Designing a minibinder against a bacterial IF-2 N-terminal domain-containing protein

The target is a bacterial translation initiation factor IF-2 N-terminal domain-containing protein, possibly just one domain of it: MTQPTTVETIAKKYSMSTDEFISLGSKLALKEKKKNFQIEKIEILARYSAETANELQQKIKEGTVPEHPAWEDFIEIQNIEAEIKEIESDIKTL

The starting design is an 86-residue minibinder: MTHEEIDEELRGLARDLWELLKRVDAAERNGESGMSEEARRIAAAAREAIAILKANEPIMTRKQRMTLENSEKIFNEIMARFRALQ

Predicted starting complex, target first:
């Protein structure tokens, strides 16, 4: 015989199973994390007056922005896009 | 290494990768058959930087590890392009 967990007790309060509550909470947390990454990406692109990563890459190749730090920022955008893709995949498993 | 020292090494690696990317692009356009001596020097420096960073992987942040992983992927893609010139 085990004591109910805090999560189990709260889930029941809102008419959810523990599994339903955890799944919903996890999805919402991941959506917030995704949103924060999307904002970070937009802020980086805004430094160079670019709408997309491809546009930034073209500006670097054409020499219309300083290649340093624009190239480093482009690498960071690739990392952010990979994080977003992983988050999207994780949401699908919940 | 400190996290600041790791960041500095990653920035140096990024600069080397950009220089190598410019050189492989030019070599492909100009029909060159291999790497110049300077490109070989830069590639050696990039490879050394990757080795140093990998030795410090346990203390790196998640963001630093992702940057290293992406940087090594870019390096390998550039090296494959140089090899294809022959």
């Amino acid at each position: 015989m085990t004591q109910p967990t805090t999560v189990e007790t709260i889930a029941k309060k809102y008419s959810m199973s523990t599994d339903e509550f955890i799944s919903l909470g996890s999805k919402l947390a991941l959506k917030e994390k995704k949103k924060n990454f999307q904002i970070e990406k937009i802020e980086i692109l805004a430094r160079y007056s670019a709408e997309t990563a491809n546009e930034l890459q073209q500006k670097i190749k054409e020499g219309t922005v300083p290649e340093h730090p624009a190239w480093e920022d482009f690498i960071e955008i690739q990392n952010i896009e990979a994080e977003i893709k992983e988050i999207e995949s994780d949401i699908k498993t919940l | 290494m400190t996290h600041e020292e790791i960041d500095e090494e990653l920035r140096g690696l990024a600069r080397d990768l950009w220089e190598l990317l410019k050189r492989v692009d030019a070599a492909e356009r100009n029909g060159e058959s291999g790497m110049s001596e300077e490109a070989r020097r830069i590639a050696a420096a990039a490879r050394e930087a990757i080795a140093i960073l990998k030795a410090n992987e346990p203390i790196m942040t998640r963001k630093q590890r992702m940057t290293l992983e992406n940087s090594e992927k870019i390096f390998n893609e550039i090296m494959a392009r140089f090899r294809a010139l022959q």

The site has two parts. Binder helix 1 faces target I60, W71 and the loop residues E67 and H68. Binder helix 3 follows a polar, acidic stretch of target helix bearing E76, Q78, N79, A82, E83 and E86. All structures and binding effects here are computed, and only experiments could confirm them. Each round makes substitutions in the binder and is compared with the working design, the best so far.

Round 1. What does A14G + K22R do to the starting design? Prediction: It ranks far lower, with no dependable placement on the target. Binder A14 originally makes a backbone hydrogen bond to target W71, and K22 a salt bridge to target E67. Glycine may loosen helix 1, or arginine may fit poorly despite keeping the charge.

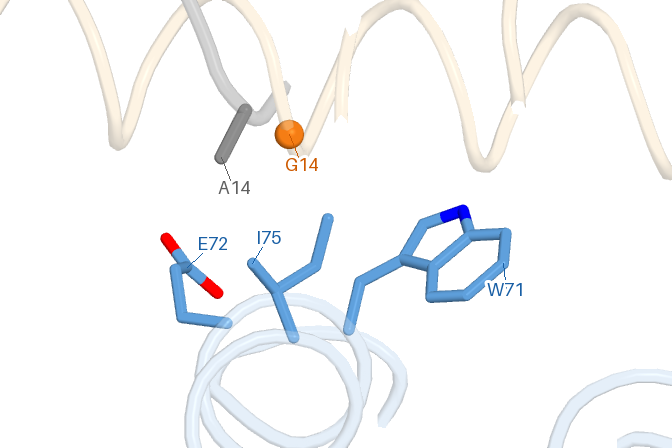
A14G near target W71, E72 and I75, with the old side chain in gray, the new one in orange and target residues in blue. Only one of the repeated predictions is pictured each time, with dashes for its possible hydrogen bonds; the discussion ignores those that don't recur across predictions.

Round 2. How does I74L, in helix 3, fare? Prediction: Computed binding drops steeply, and the pose becomes uncertain. Binder I74 only grazes target W71, I75 and Q78, so its contacts hardly explain the loss. Leucine is the same size but branches differently, which suggests that shape matters here.

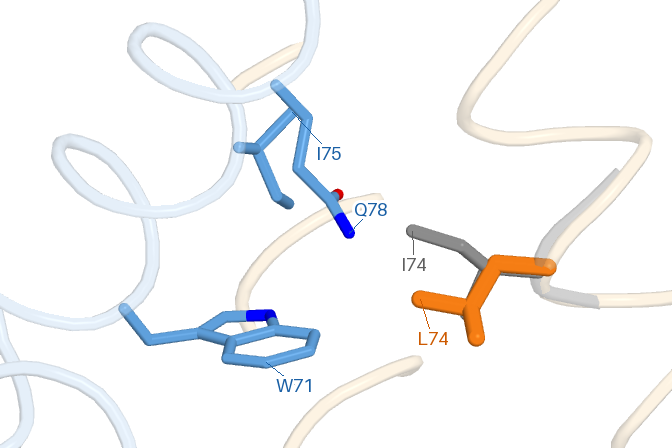
I74L beside target W71, I75 and Q78, with the variant laid onto the earlier pose.

Round 3. What follows from R15M + L21Q in helix 1? Prediction: The rank holds about level, and neither substitution is kept. Binder M15 rests against target H68 as arginine does, and Q21 takes over leucine's contact with target W71. Neither the charge at 15 nor a purely hydrophobic side chain at 21 seems essential.

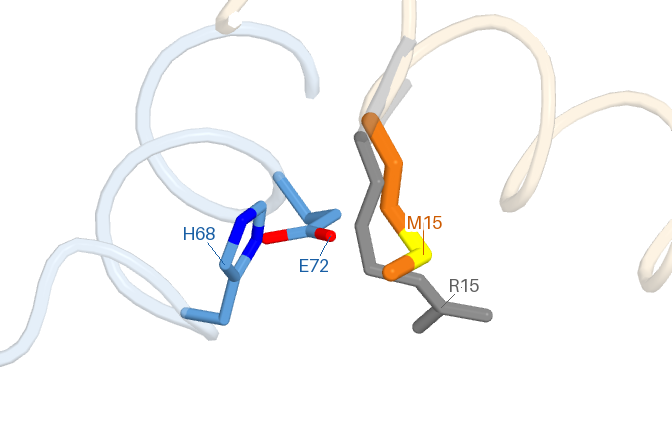
R15M near target H68 and E72.

Round 4. What about K22F? Prediction: The design ranks much lower and has no reliable pose. Phenylalanine cannot reproduce the salt bridge from binder K22 to target E67. Since charged arginine also appears in a losing pair, the position may suit lysine's slender, flexible shape as well as its charge.

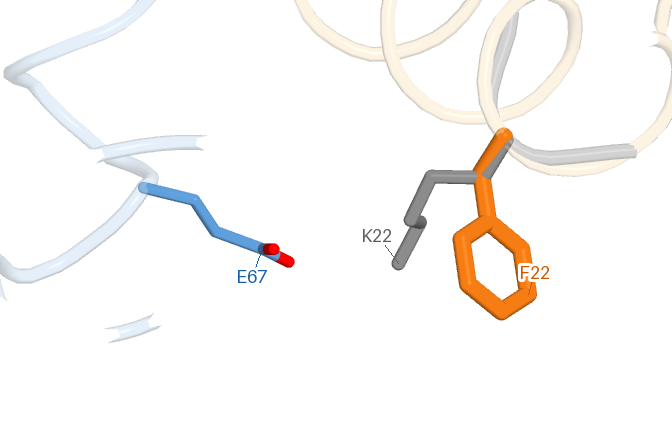
K22F near target E67, with the variant overlaid on the earlier pose.

Round 5. Does R11N make a difference? Prediction: Computed binding is essentially unchanged, and R11 stays. This helix 1 arginine has no steady target contact, and asparagine merely brushes target E72, so the position probably lies at the edge of the interface.

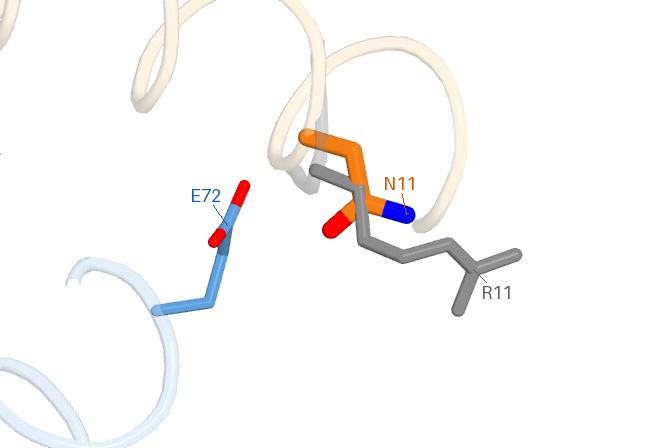
R11N beside target E72.

Round 6. Where does W18L + R62Y leave the design? Prediction: It ranks lower, and its placement is in doubt. Binder W18 lies against target I60, E67 and W71 and hydrogen-bonds to E67, while binder R62 forms salt bridges with target E83 and E86. Leucine offers less surface and tyrosine no charge, so either could be responsible.

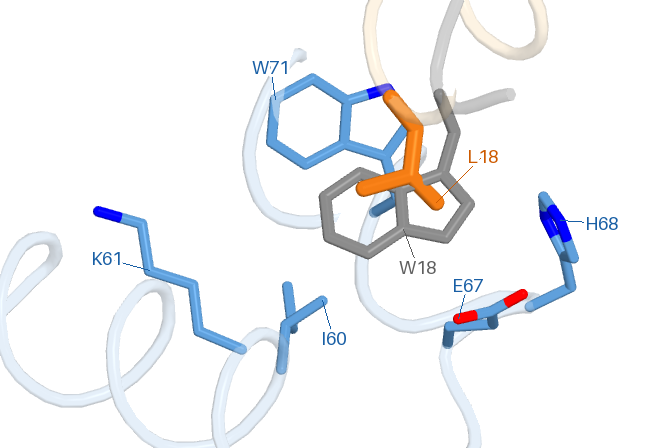
W18L among target I60, K61, E67, H68 and W71.

Round 7. What is the effect of A14P + M66K? Prediction: Computed binding goes down, with no trustworthy pose. Proline tends to disrupt helices and may distort the backbone through which binder A14 bonds to target W71. Lysine replaces binder M66, which lies along target N79, A82 and E83. A positive charge looks reasonable there, but its effect cannot be separated from proline's.

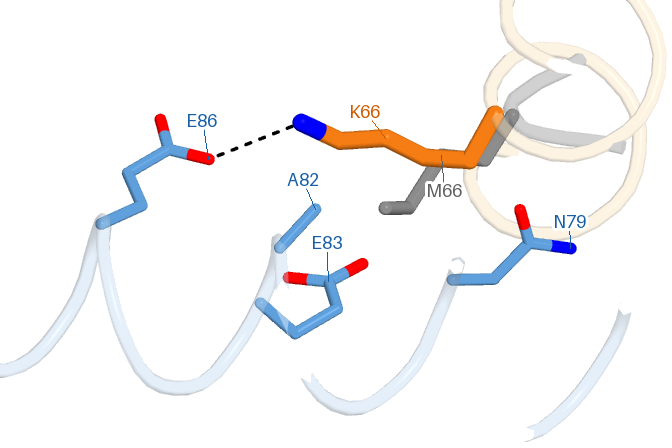
M66K near target N79, A82, E83 and E86.

Round 8. How does L17G + K22V compare? Prediction: It ranks far lower, and the model cannot settle on a complex. Binder L17 makes only glancing contact with target W71, but glycine could weaken helix 1. Valine at 22 gives up the charge that pairs with target E67.

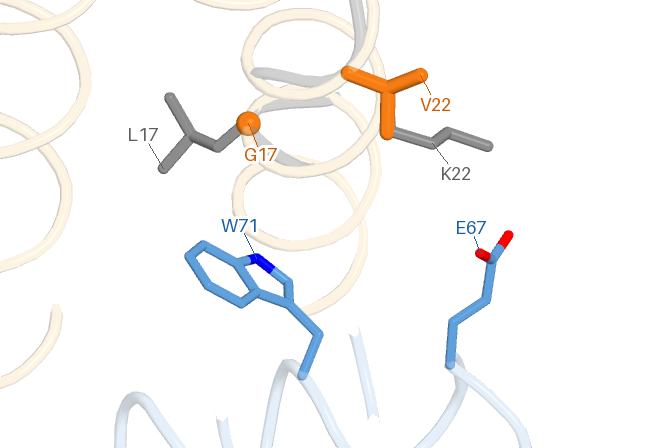
L17G + K22V near target E67 and W71, with the variant laid onto the earlier pose.

Round 9. What happens with M66A alone? Prediction: The rank falls and the binding arrangement becomes unclear. Alanine removes most of the side chain that covers target N79, A82 and E83, a surface this version of the binder appears to rely on.

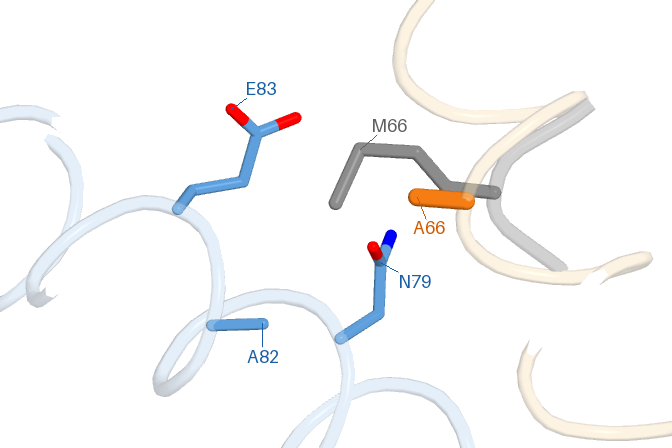
M66A facing target N79, A82 and E83.

Round 10. What comes of L17I + I74L? Prediction: Computed binding goes down sharply, leaving no credible pose. Both original side chains sit at the fringe of target W71. I74L causes a large drop by itself, so we learn only that L17I does not rescue it.

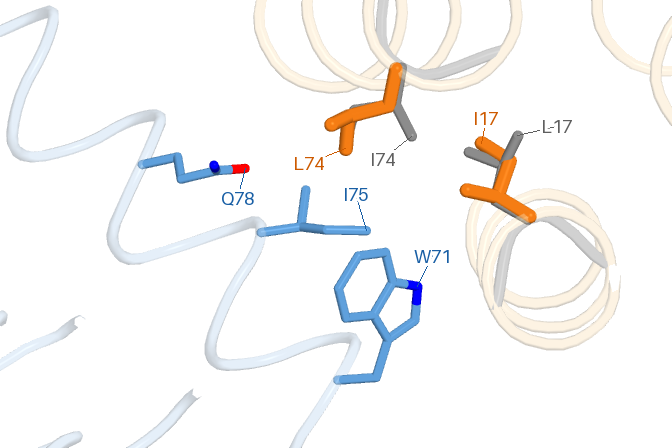
L17I + I74L near target W71, I75 and Q78, with the variant overlaid on the earlier pose.

Round 11. How does the interface respond to L21V + N70T? Prediction: The pair ranks higher and becomes the working design. Binder V21 keeps the contact with target W71. In helix 3, N70 hydrogen-bonds to target Q78 and N79, whereas T70 keeps the N79 bond and packs against Q78. Binder D25 also gains a salt bridge to target K61. The smaller side chains may let the helices seat better, though neither can be credited alone.

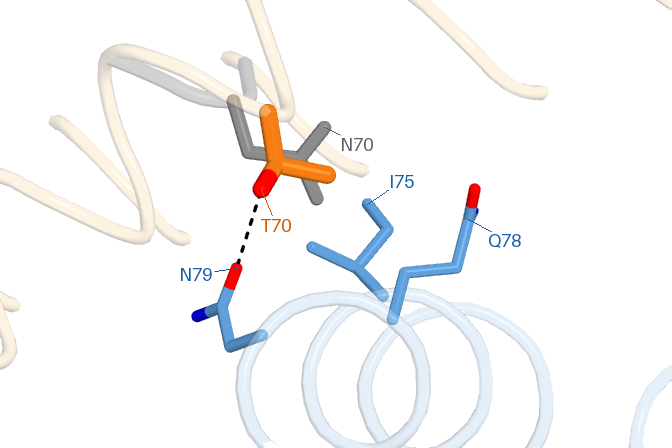
N70T beside target I75, Q78 and N79.

Round 12. What does W18M do in this new setting? Prediction: Computed binding goes down. Methionine still meets target E67 and W71, but loses tryptophan's contact with I60 and its hydrogen bond to E67. Binder M66 picks up contact with target N79, which does not make up the difference. A broad ring seems to fill position 18 better than a flexible chain.

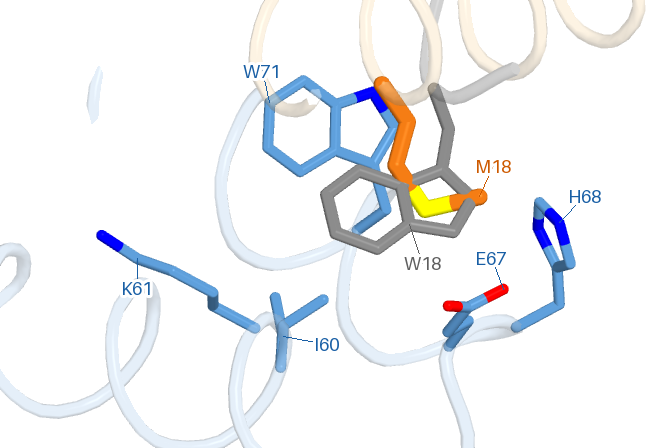
W18M among target I60, K61, E67, H68 and W71.

Round 13. And A14L? Prediction: It ranks about the same, so alanine stays. Leucine preserves the backbone hydrogen bond to target W71 and adds contact with target I75. There appears to be room for a larger side chain, but little reward for it.

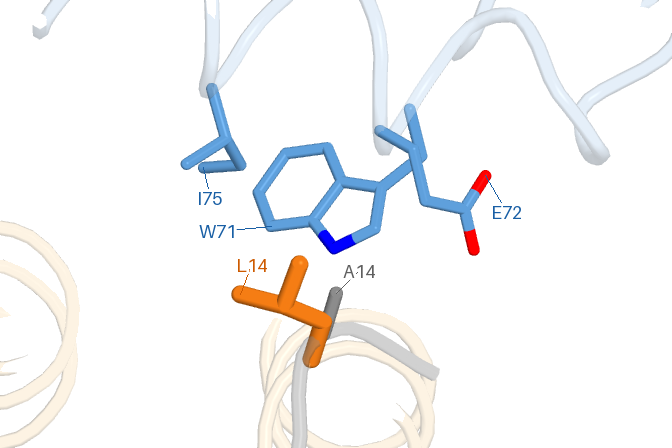
A14L near target W71, E72 and I75.

Round 14. What results from A14V + M66A? Prediction: Computed binding barely moves, and the pair is set aside. Binder V14 retains the backbone bond to target W71, while A66 touches target N79 in place of methionine's A82 and E83. M66A lowers the rank in round 9, so either V14 or the round 11 substitutions may cushion it here.

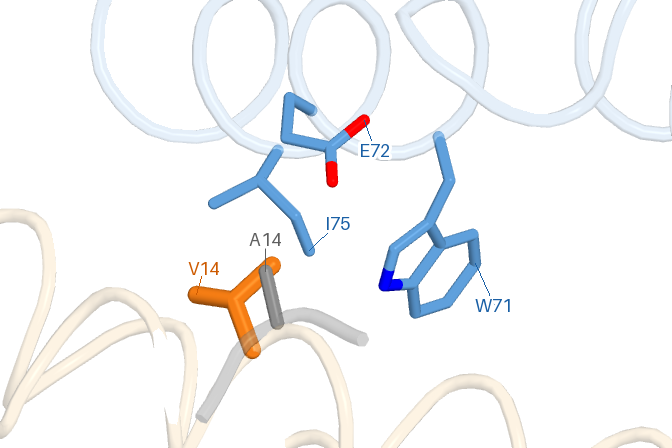
A14V near target W71, E72 and I75.

Round 15. How does R15Y + W18Y fare? Prediction: Computed binding goes up, and both tyrosines join the working design. Binder Y15 lies against target H68, as arginine does. Y18 lacks tryptophan's hydrogen bond to target E67 but keeps the packing with I60, E67 and W71 and adds H68. The salt bridges from binder K22 to target E67 and binder D25 to target K61 disappear. Aromatic packing around H68 may outweigh those losses, and the K22 bridge itself is evidently dispensable in this design.

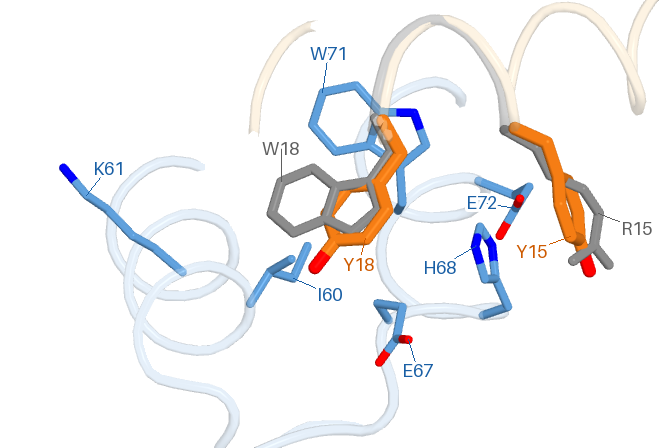
R15Y + W18Y with target I60, K61, E67, H68, W71 and E72.

Round 16. What does L17E + I74Y bring? Prediction: The design ranks far lower. Binder I74 by now packs against target W71, and tyrosine extends that contact to I75, while E17 skims both. Binder K22 regains its bridge to target E67, but A14 loses its backbone bond to W71 and V21 its packing there. The bulkier ring, or a charge in hydrophobic surroundings, may displace helix 1.

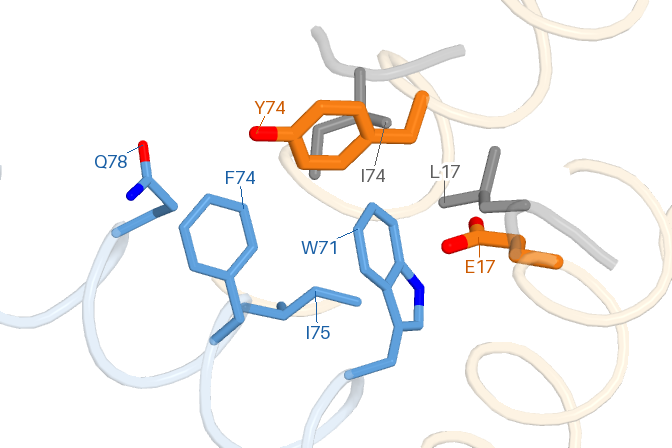
L17E + I74Y near target W71, F74, I75 and Q78.

Round 17. Where does A14P + I74Q rank? Prediction: Much lower, with no well-defined pose. Both binder positions contact target W71 in the working design. Proline could bend helix 1, and glutamine puts a polar amide where isoleucine provides hydrophobic packing.

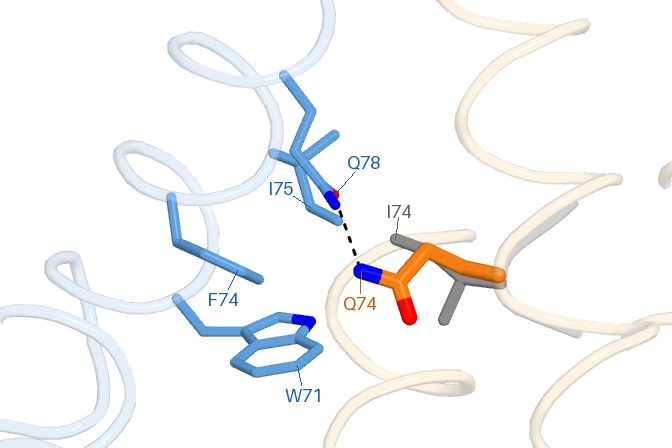
I74Q near target W71, F74, I75 and Q78.

Round 18. What does M66R change? Prediction: It ranks higher and is carried forward. Methionine packs against target A82 and E83, whereas arginine lies along N79 and A82 and forms salt bridges with E83 and E86. Its long stem and charged tip seem to suit this acidic patch. Lysine's poorer result in round 7 is no clean comparison, since it comes with A14P.

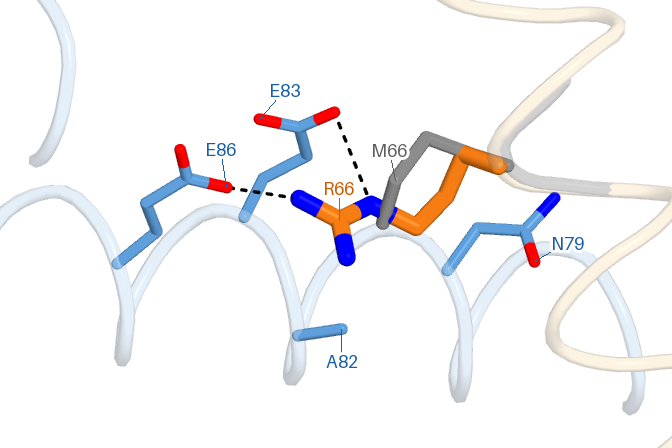
M66R facing target N79, A82, E83 and E86.

The best design overall carries R15Y + W18Y + L21V + M66R + N70T and ranks far higher than the start, with a confidently predicted interface: MTHEEIDEELRGLAYDLYELVKRVDAAERNGESGMSEEARRIAAAAREAIAILKANEPIMTRKQRRTLETSEKIFNEIMARFRALQ

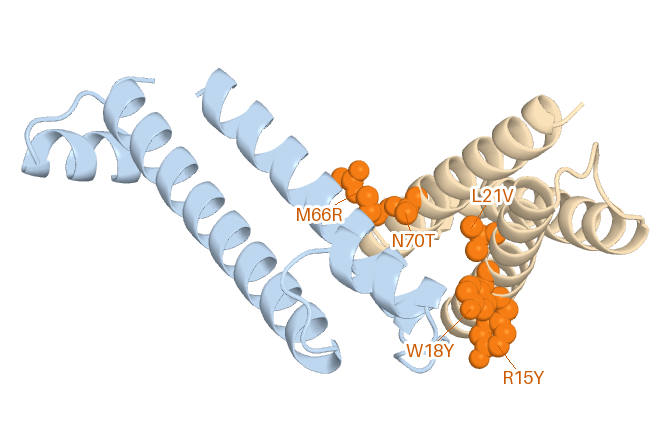
The final complex, with the target in pale blue, the binder in pale orange and side chains that differ from the start as orange spheres.

Against this target, the predictions favor hydrophobic and aromatic packing around target W71 and H68. Binder position 18 does best with an aromatic ring, with Y18 and Y15 together the preferred combination. Binder V21 and I74 pack against target W71, and position 14 bonds to it through the backbone, accepting alanine, leucine or valine.

Along the target's polar helix, the predictions favor positive charges and hydrogen bonds. Binder R62 and R66 pair with target E83 and E86, and binder K63 with target E76. Binder T67 and T70 bond to target N79, with T70 also lying against target I75 and Q78.

The predictions argue against replacing binder I74, even with leucine, and against leucine or methionine at 18. Binder K22 is also safest left alone, although its salt bridge is absent from the final model. Glycine or proline at 14 and substitutions at 17 appear only in pairs that rank lower, so they call for caution even though their individual effects are unknown.